The target is a CENP-V/GFA domain-containing protein from Bipolaris, possibly just one domain of it.

Target sequence: MSLPTLPSPSAPTASYTASCHCGAFTYTVTTSPPLDAADAVIKQCNCSICAKNGYMFIYVPNERIVFEKGGLEEFKCYSFATKKVGHYFCGACGSSCMLRSKDEDFMPGITGINVRMLRDVDLEGVKVDLLDGKSF

Starting nanobody, numbered sequentially along the chain: EVQLVESGGGVVQPGGSLRLSCAASGSISSFNTLAWYRQAPGKQRELVALIYFYGYIRSADSVKGRFTISRVNAKDTVYLQMNSLRPEDTALYYCYMREYSYYGSKKYWGQGTLVTVSS

Computed backbone of the complex, before any changes:
Amino acid sequence: MSLPTLPSPSAPTASYTASCHCGAFTYTVTTSPPLDAADAVIKQCNCSICAKNGYMFIYVPNERIVFEKGGLEEFKCYSFATKKVGHYFCGACGSSCMLRSKDEDFMPGITGINVRMLRDVDLEGVKVDLLDGKSF
Amino acid sequence: EVQLVESGGGVVQPGGSLRLSCAASGSISSFNTLAWYRQAPGKQRELVALIYFYGYIRSADSVKGRFTISRVNAKDTVYLQMNSLRPEDTALYYCYMREYSYYGSKKYWGQGTLVTVSS
């Protein structure tokens, strides 16, 4: 089974710098579409962990994330229940940064990026899709 | 329990088009994976096309450029637009939806709709 295919390899992209509050983790995220594009969409889930942390996610292929400080293995990772989904946060400042899954059928090769960590991005005008996770 | 009912199958000549529909008995907005699978006689069920909740699509190599999966949440319906049909596309087509949770997942299958492509 091949990795997810994007609609077009020539689609517009943009890169954004992200960091946790204390700066121990700094990384660049390349998105498609750009977040200022009319078709950009942020996902917000109402499940308990997402509600408690105020997550707002975009989802990008793993290779679209390049660390300048820190790395995936240096985050603290919280998992619960089946423990197939990892919530990655800075152990020093507590900032929730990323989401990854071990489940083959859920986000294979994809990282959920908490857009609250992005620098210098105006998120006010970006469309927000609400995901209903309360039925779980 | 959510029920899935496929429709739109039929007999079509090579090169023709069909649009399959999958109506859900409940809201599909909570599903994180929506897909179409197919099973030809004597073969194992295979993925045709899948759309994730974050908008990315996967398609089998054999149908890329010809088949398009889409969703209309307001109608609780998933579609498969099938163009440039070939005899090897003949199969029973199944709608599939998955609810993922941290405590497990629930998978839902329809009963299937038959597509026959014959000259």
């Amino acid at each position: 089974m091949s990795l997810p295919t994007l609609p077009s390899p020539s689609a517009p992209t943009a890169s954004y710098t992200a960091s946790c509050h204390c700066g121990a983790f700094t990384y660049t995220v390349t998105t498609s579409p750009p977040l200022d594009a009319a078709d950009a969409v942020i996902k917000q889930c109402n499940c308990s962990i997402c509600a408690k942390n105020g997550y707002m996610f975009i989802y990008v292929p793993n290779e679209r994330i390049v660390f300048e400080k820190g790395g995936l293995e240096e985050f603290k990772c919280y998992s619960f229940a089946t423990k197939k989904v990892g919530h990655y946060f800075c152990g020093a400042c507590g900032s929730s940064c990323m989401l990854r899954s071990k489940d083959e059928d859920f986000m294979p090769g994809i990282t959920g990026i908490n857009v609250r960590m992005l620098r210098d991005v105006d998120l006010e005008g970006v469309k927000v899709d609400l995901l209903d996770g309360k039925s779980f | 329990e959510v029920q899935l009912v496929e429709s739109g199958g039929g007999v079509v000549q090579p090169g023709g088009s069909l649009r399959l529909s999958c109506a859900a008995s409940g809201s599909i907005s909570s599903f994180n994976t929506l897909a179409w699978y197919r099973q030809a006689p004597g073969k194992q069920r295979e993925l045709v096309a899948l759309i994730y909740f974050y908008g990315y699509i996967r398609s089998a190599d054999s149908v890329k450029g010809r088949f398009t999966i889409s969703r209309v949440n307001a109608k609780d319906t998933v579609y498969l637009q099938m163009n440039s049909l070939r005899p090897e596309d003949t199969a029973l087509y199944y709608c599939y939806m998955r609810e993922y949770s941290y405590y497990g997942s629930k998978k839902y299958w329809g009963q299937g709709t038959l597509v026959t492509v014959s000259s």

All structures and binding outcomes here are computed predictions, not measurements.

What does F53Y, in the nanobody's CDR2, do to the starting template?

Result: The variant ranks worse, and F53 stays. This phenylalanine lies against target Y59, F106, M107 and L131, while its backbone hydrogen-bonds to target K43. An added hydroxyl may be unwelcome in such hydrophobic surroundings, but the variant cannot be placed reliably enough to tell.

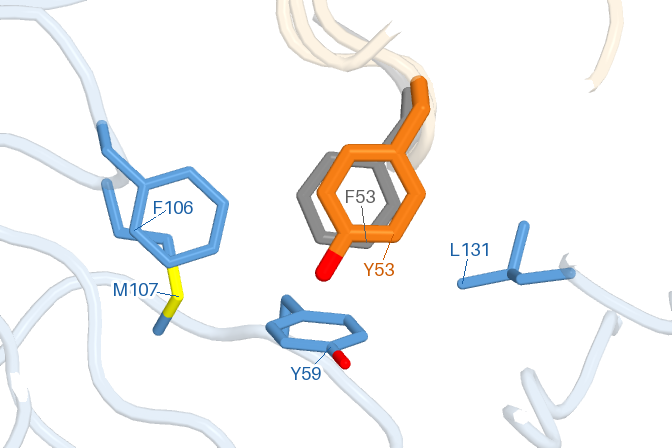
F53Y laid onto the template's pose near target Y59, F106, M107 and L131, with the old side chain gray, the new one orange and target residues blue. Throughout, dashed lines are the polar contacts of just the one model drawn; a bond that most other predictions lack is treated as absent in the text.

How does Y56R, also in CDR2, fare?

Result: It is inferior by the score and is dropped. Binder Y56 rests against target P4, L6, P61 and I110 and hydrogen-bonds to the backbone of target Y59. A charge plausibly suits this nonpolar patch poorly, although the arginine variant's pose is too uncertain to show its contacts.

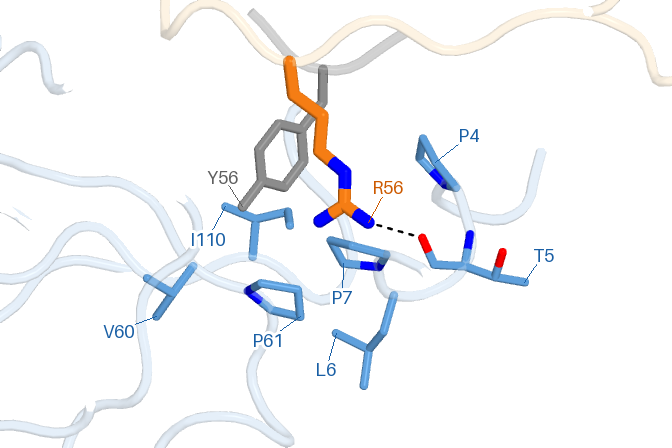
Y56R with target P4, L6, P61 and I110.

What happens with Y56M?

Result: Predicted binding is essentially unchanged, and the template keeps Y56. Methionine still meets target P61 and I110 but gives up P4, L6 and the hydrogen bond. That bond therefore seems dispensable, and a flexible hydrophobic chain can apparently stand in for the ring.

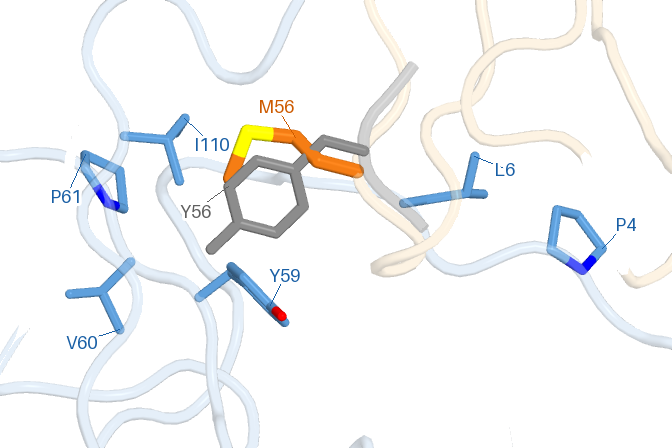
Y56M with target P4, L6, Y59, P61 and I110.

What is the effect of Y100F in CDR3?

Result: This variant is far superior by the score and becomes the template. The ring stays against target V85 and F106 but no longer contacts D103. Elsewhere, binder N32 gains a hydrogen bond to the target's D105 backbone and binder Y102 reaches target F136, while binder R98 loses its salt bridge to D105. Removing the hydroxyl probably suits the ring's hydrophobic neighbors, though the surrounding shifts may also contribute.

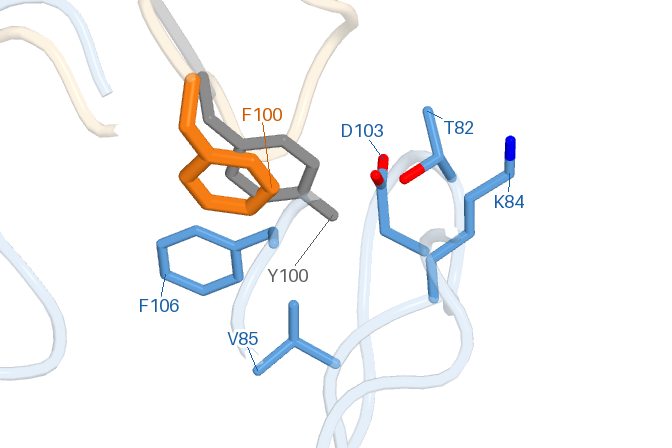
Y100F with target V85, D103 and F106.

How does T33N in CDR1 compare?

Result: It ranks better, so N33 joins F100 in the template. Threonine and asparagine both hydrogen-bond to the backbone of target D105. The amide might offer better geometry, but the contacts alone do not explain the gain.

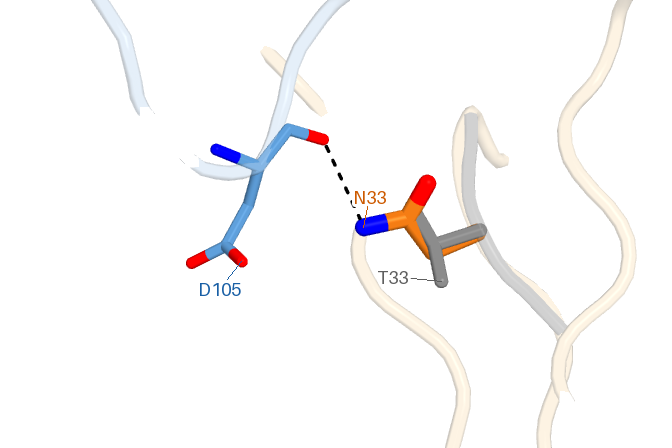
T33N with target D105.

What does F100Y do in this template?

Result: Predicted binding is greatly reduced, and F100 is retained. Here the phenylalanine touches target V85, F106 and F136, whereas tyrosine misses F136. With or without N33, then, the prediction strongly prefers the ring without a hydroxyl, perhaps because partly burying that polar group is costly.

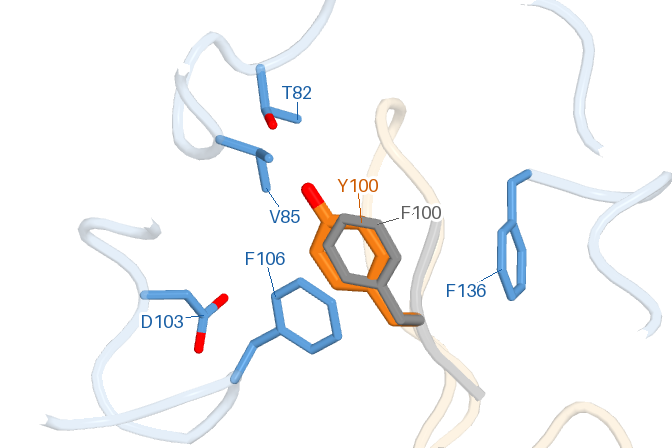
F100Y with target V85, F106 and F136.

How does the CDR2 swap Y52H turn out?

Result: It comes out behind in the prediction and is set aside. Both rings sit against target P4 and P108, so the contacts give no clear reason. Prolines often stack well on tyrosine's electron-rich face, which the smaller histidine may imitate poorly.

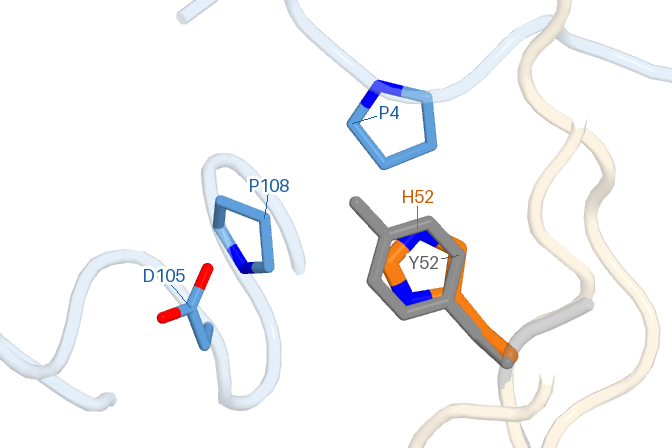
Y52H with target P4 and P108.

What comes of F53M in CDR2?

Result: The variant ranks far worse, leaving F53 in place. No trustworthy pose emerges to show whether methionine reaches target Y59, F106, M107 or L131. Taken with F53Y, this suggests the site favors phenylalanine's particular combination of flat shape and nonpolar character.

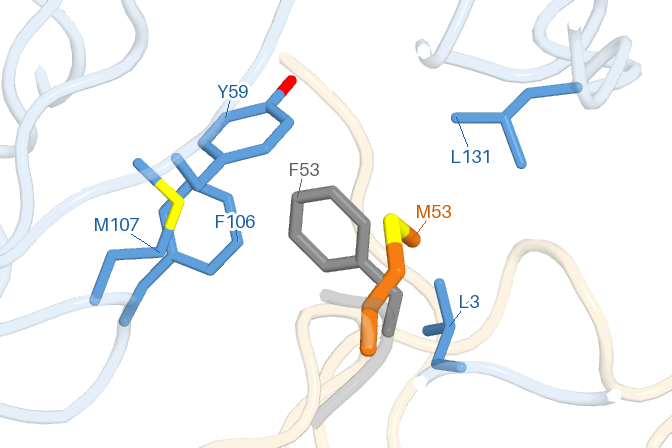
F53M with target Y59, F106, M107 and L131.

What does S30H in CDR1 bring?

Result: Predicted binding is improved, and H30 enters the template alongside N33 and F100. Serine sits against target D132, while histidine only grazes D132, S135 and F136. The larger polar side chain may complement the target's C-terminal end, but such faint contacts leave the cause uncertain.

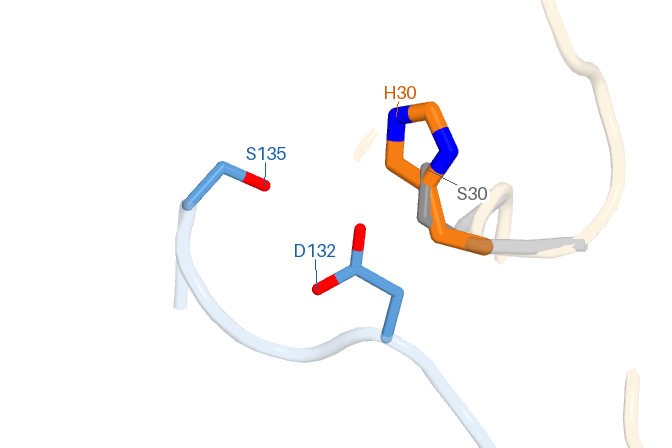
S30H with target D132 and S135.

How does I57W in CDR2 perform?

Result: It is far inferior by the score, so I57 remains. Isoleucine just brushes target T5 in this template, and tryptophan makes no lasting contact with the target. So small a loss hardly explains the outcome; the bulky ring may instead disturb how CDR2 presents its other residues.

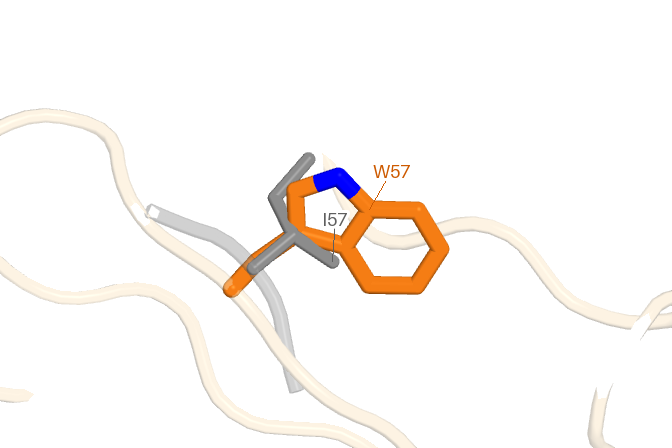
I57W, with no target residue close enough to be drawn.

What happens with Y52F in CDR2?

Result: This swap ranks worse and is not kept. Phenylalanine holds on to target P108 but loses P4, and binder framework residue L47 loses target M1. Since histidine also falls short, tyrosine's full ring and hydroxyl may fit best between the prolines, helping to settle the target's N-terminal stretch.

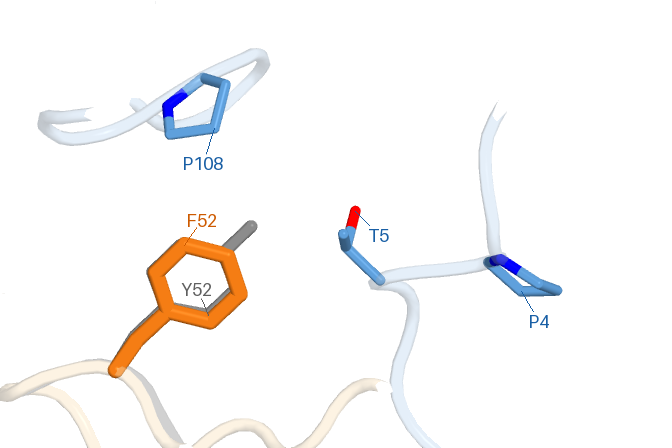
Y52F with target P4 and P108.

What is the effect of S59I in the binder's CDR2?

Result: The ranking is about level, and the template keeps serine. Binder S59 has no consistent partner on the target. Isoleucine lightly touches target M1, and binder Y56 picks up target P4, but these additions apparently count for little.

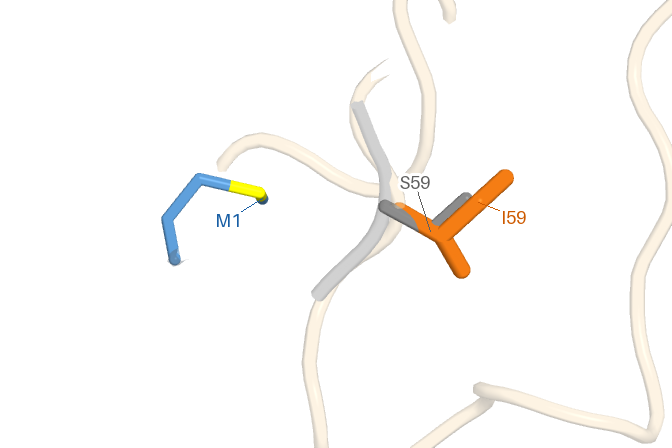
S59I with target M1.

How does N32A in CDR1 fare?

Result: Predicted binding is reduced, so N32 stays. Alanine preserves the contact with target F106 but cannot make asparagine's side-chain hydrogen bond to the target's D105 backbone. That loss is the likely cause, and a new contact between binder Y56 and target P4 does not make up for it.

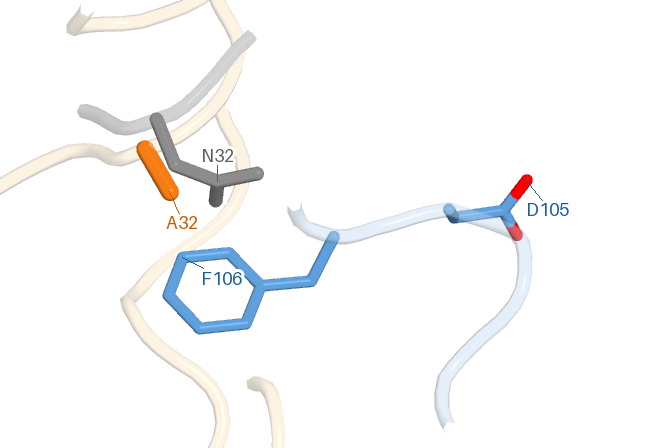
N32A with target D105 and F106.

What does Y56I do in CDR2?

Result: The variant comes out behind in the prediction, and Y56 is retained. Tyrosine now lies against target P7, P61 and I110, whereas isoleucine only skims I110. Methionine, which ranked level in an earlier template, reached both P61 and I110, so this position seems to need length as well as hydrophobicity.

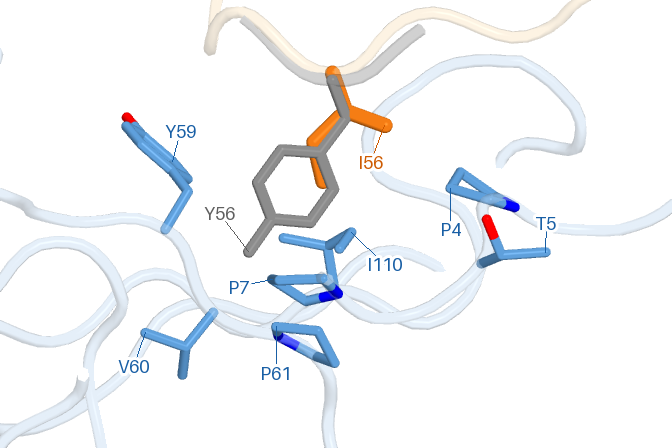
Y56I with target P7, P61 and I110.

How does Y54I in CDR2 compare?

Result: It ranks far worse and is discarded. Both side chains meet target Y59, M107 and I110, so a change of partners does not explain the drop. A broad aromatic ring may cover this surface more closely than a short, branched chain.

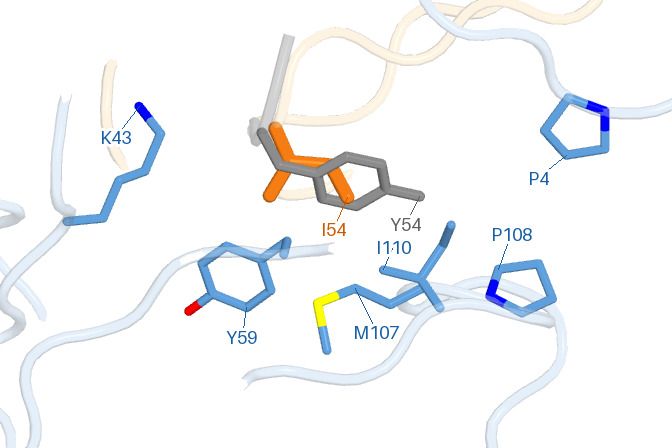
Y54I with target Y59, M107 and I110.

The best design overall carries S30H+T33N+Y100F. It ranks far better than the start, and its interface is predicted with confidence.

Final sequence: EVQLVESGGGVVQPGGSLRLSCAASGSISHFNNLAWYRQAPGKQRELVALIYFYGYIRSADSVKGRFTISRVNAKDTVYLQMNSLRPEDTALYYCYMREFSYYGSKKYWGQGTLVTVSS

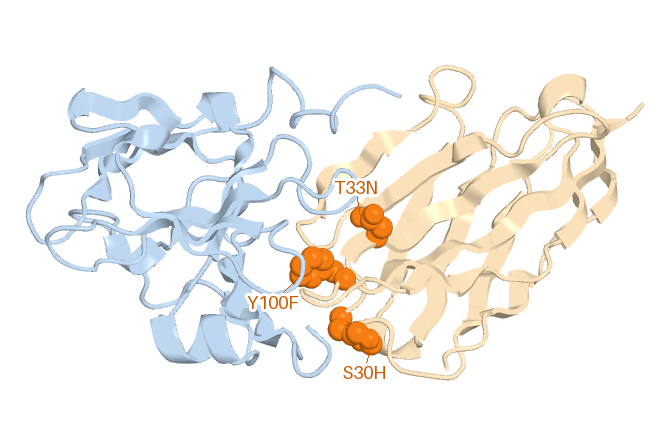
The final complex, with the target pale blue, the binder pale orange and the side chains that differ from the start as orange spheres.

For this target, the predictions favor aromatic side chains on its hydrophobic surfaces, with polar groups along the loop around its D105. In CDR2, they favor binder F53 against target Y59, F106 and M107, Y54 beside it reaching target I110, and Y52 against target P4 and P108. Binder position 56 appears to need a long, uncharged side chain, tyrosine or methionine, that reaches target P61 and I110.

In CDR3, the clearest preference is for F100 against target V85 and F106. In CDR1, binder N32 and N33 hydrogen-bond to the target's D105 backbone, and histidine is favored over serine at position 30.

Other modelled contacts were never tested by a swap. Binder Y102 lies against target I49, F80, V85, H87 and F136, hydrogen-bonding to T82 and H87, while binder Y103 meets target F80 and A81. Binder R98 forms a salt bridge with target D103, and binder L47 and R58 meet the target's N-terminus.

The predictions argue against a hydroxyl on the binder's rings at 53 or 100, against trading the rings at 53 or 54 for methionine or isoleucine respectively, and against histidine or phenylalanine at 52. They also disfavor arginine or isoleucine at 56, tryptophan at 57 and removing the amide at 32.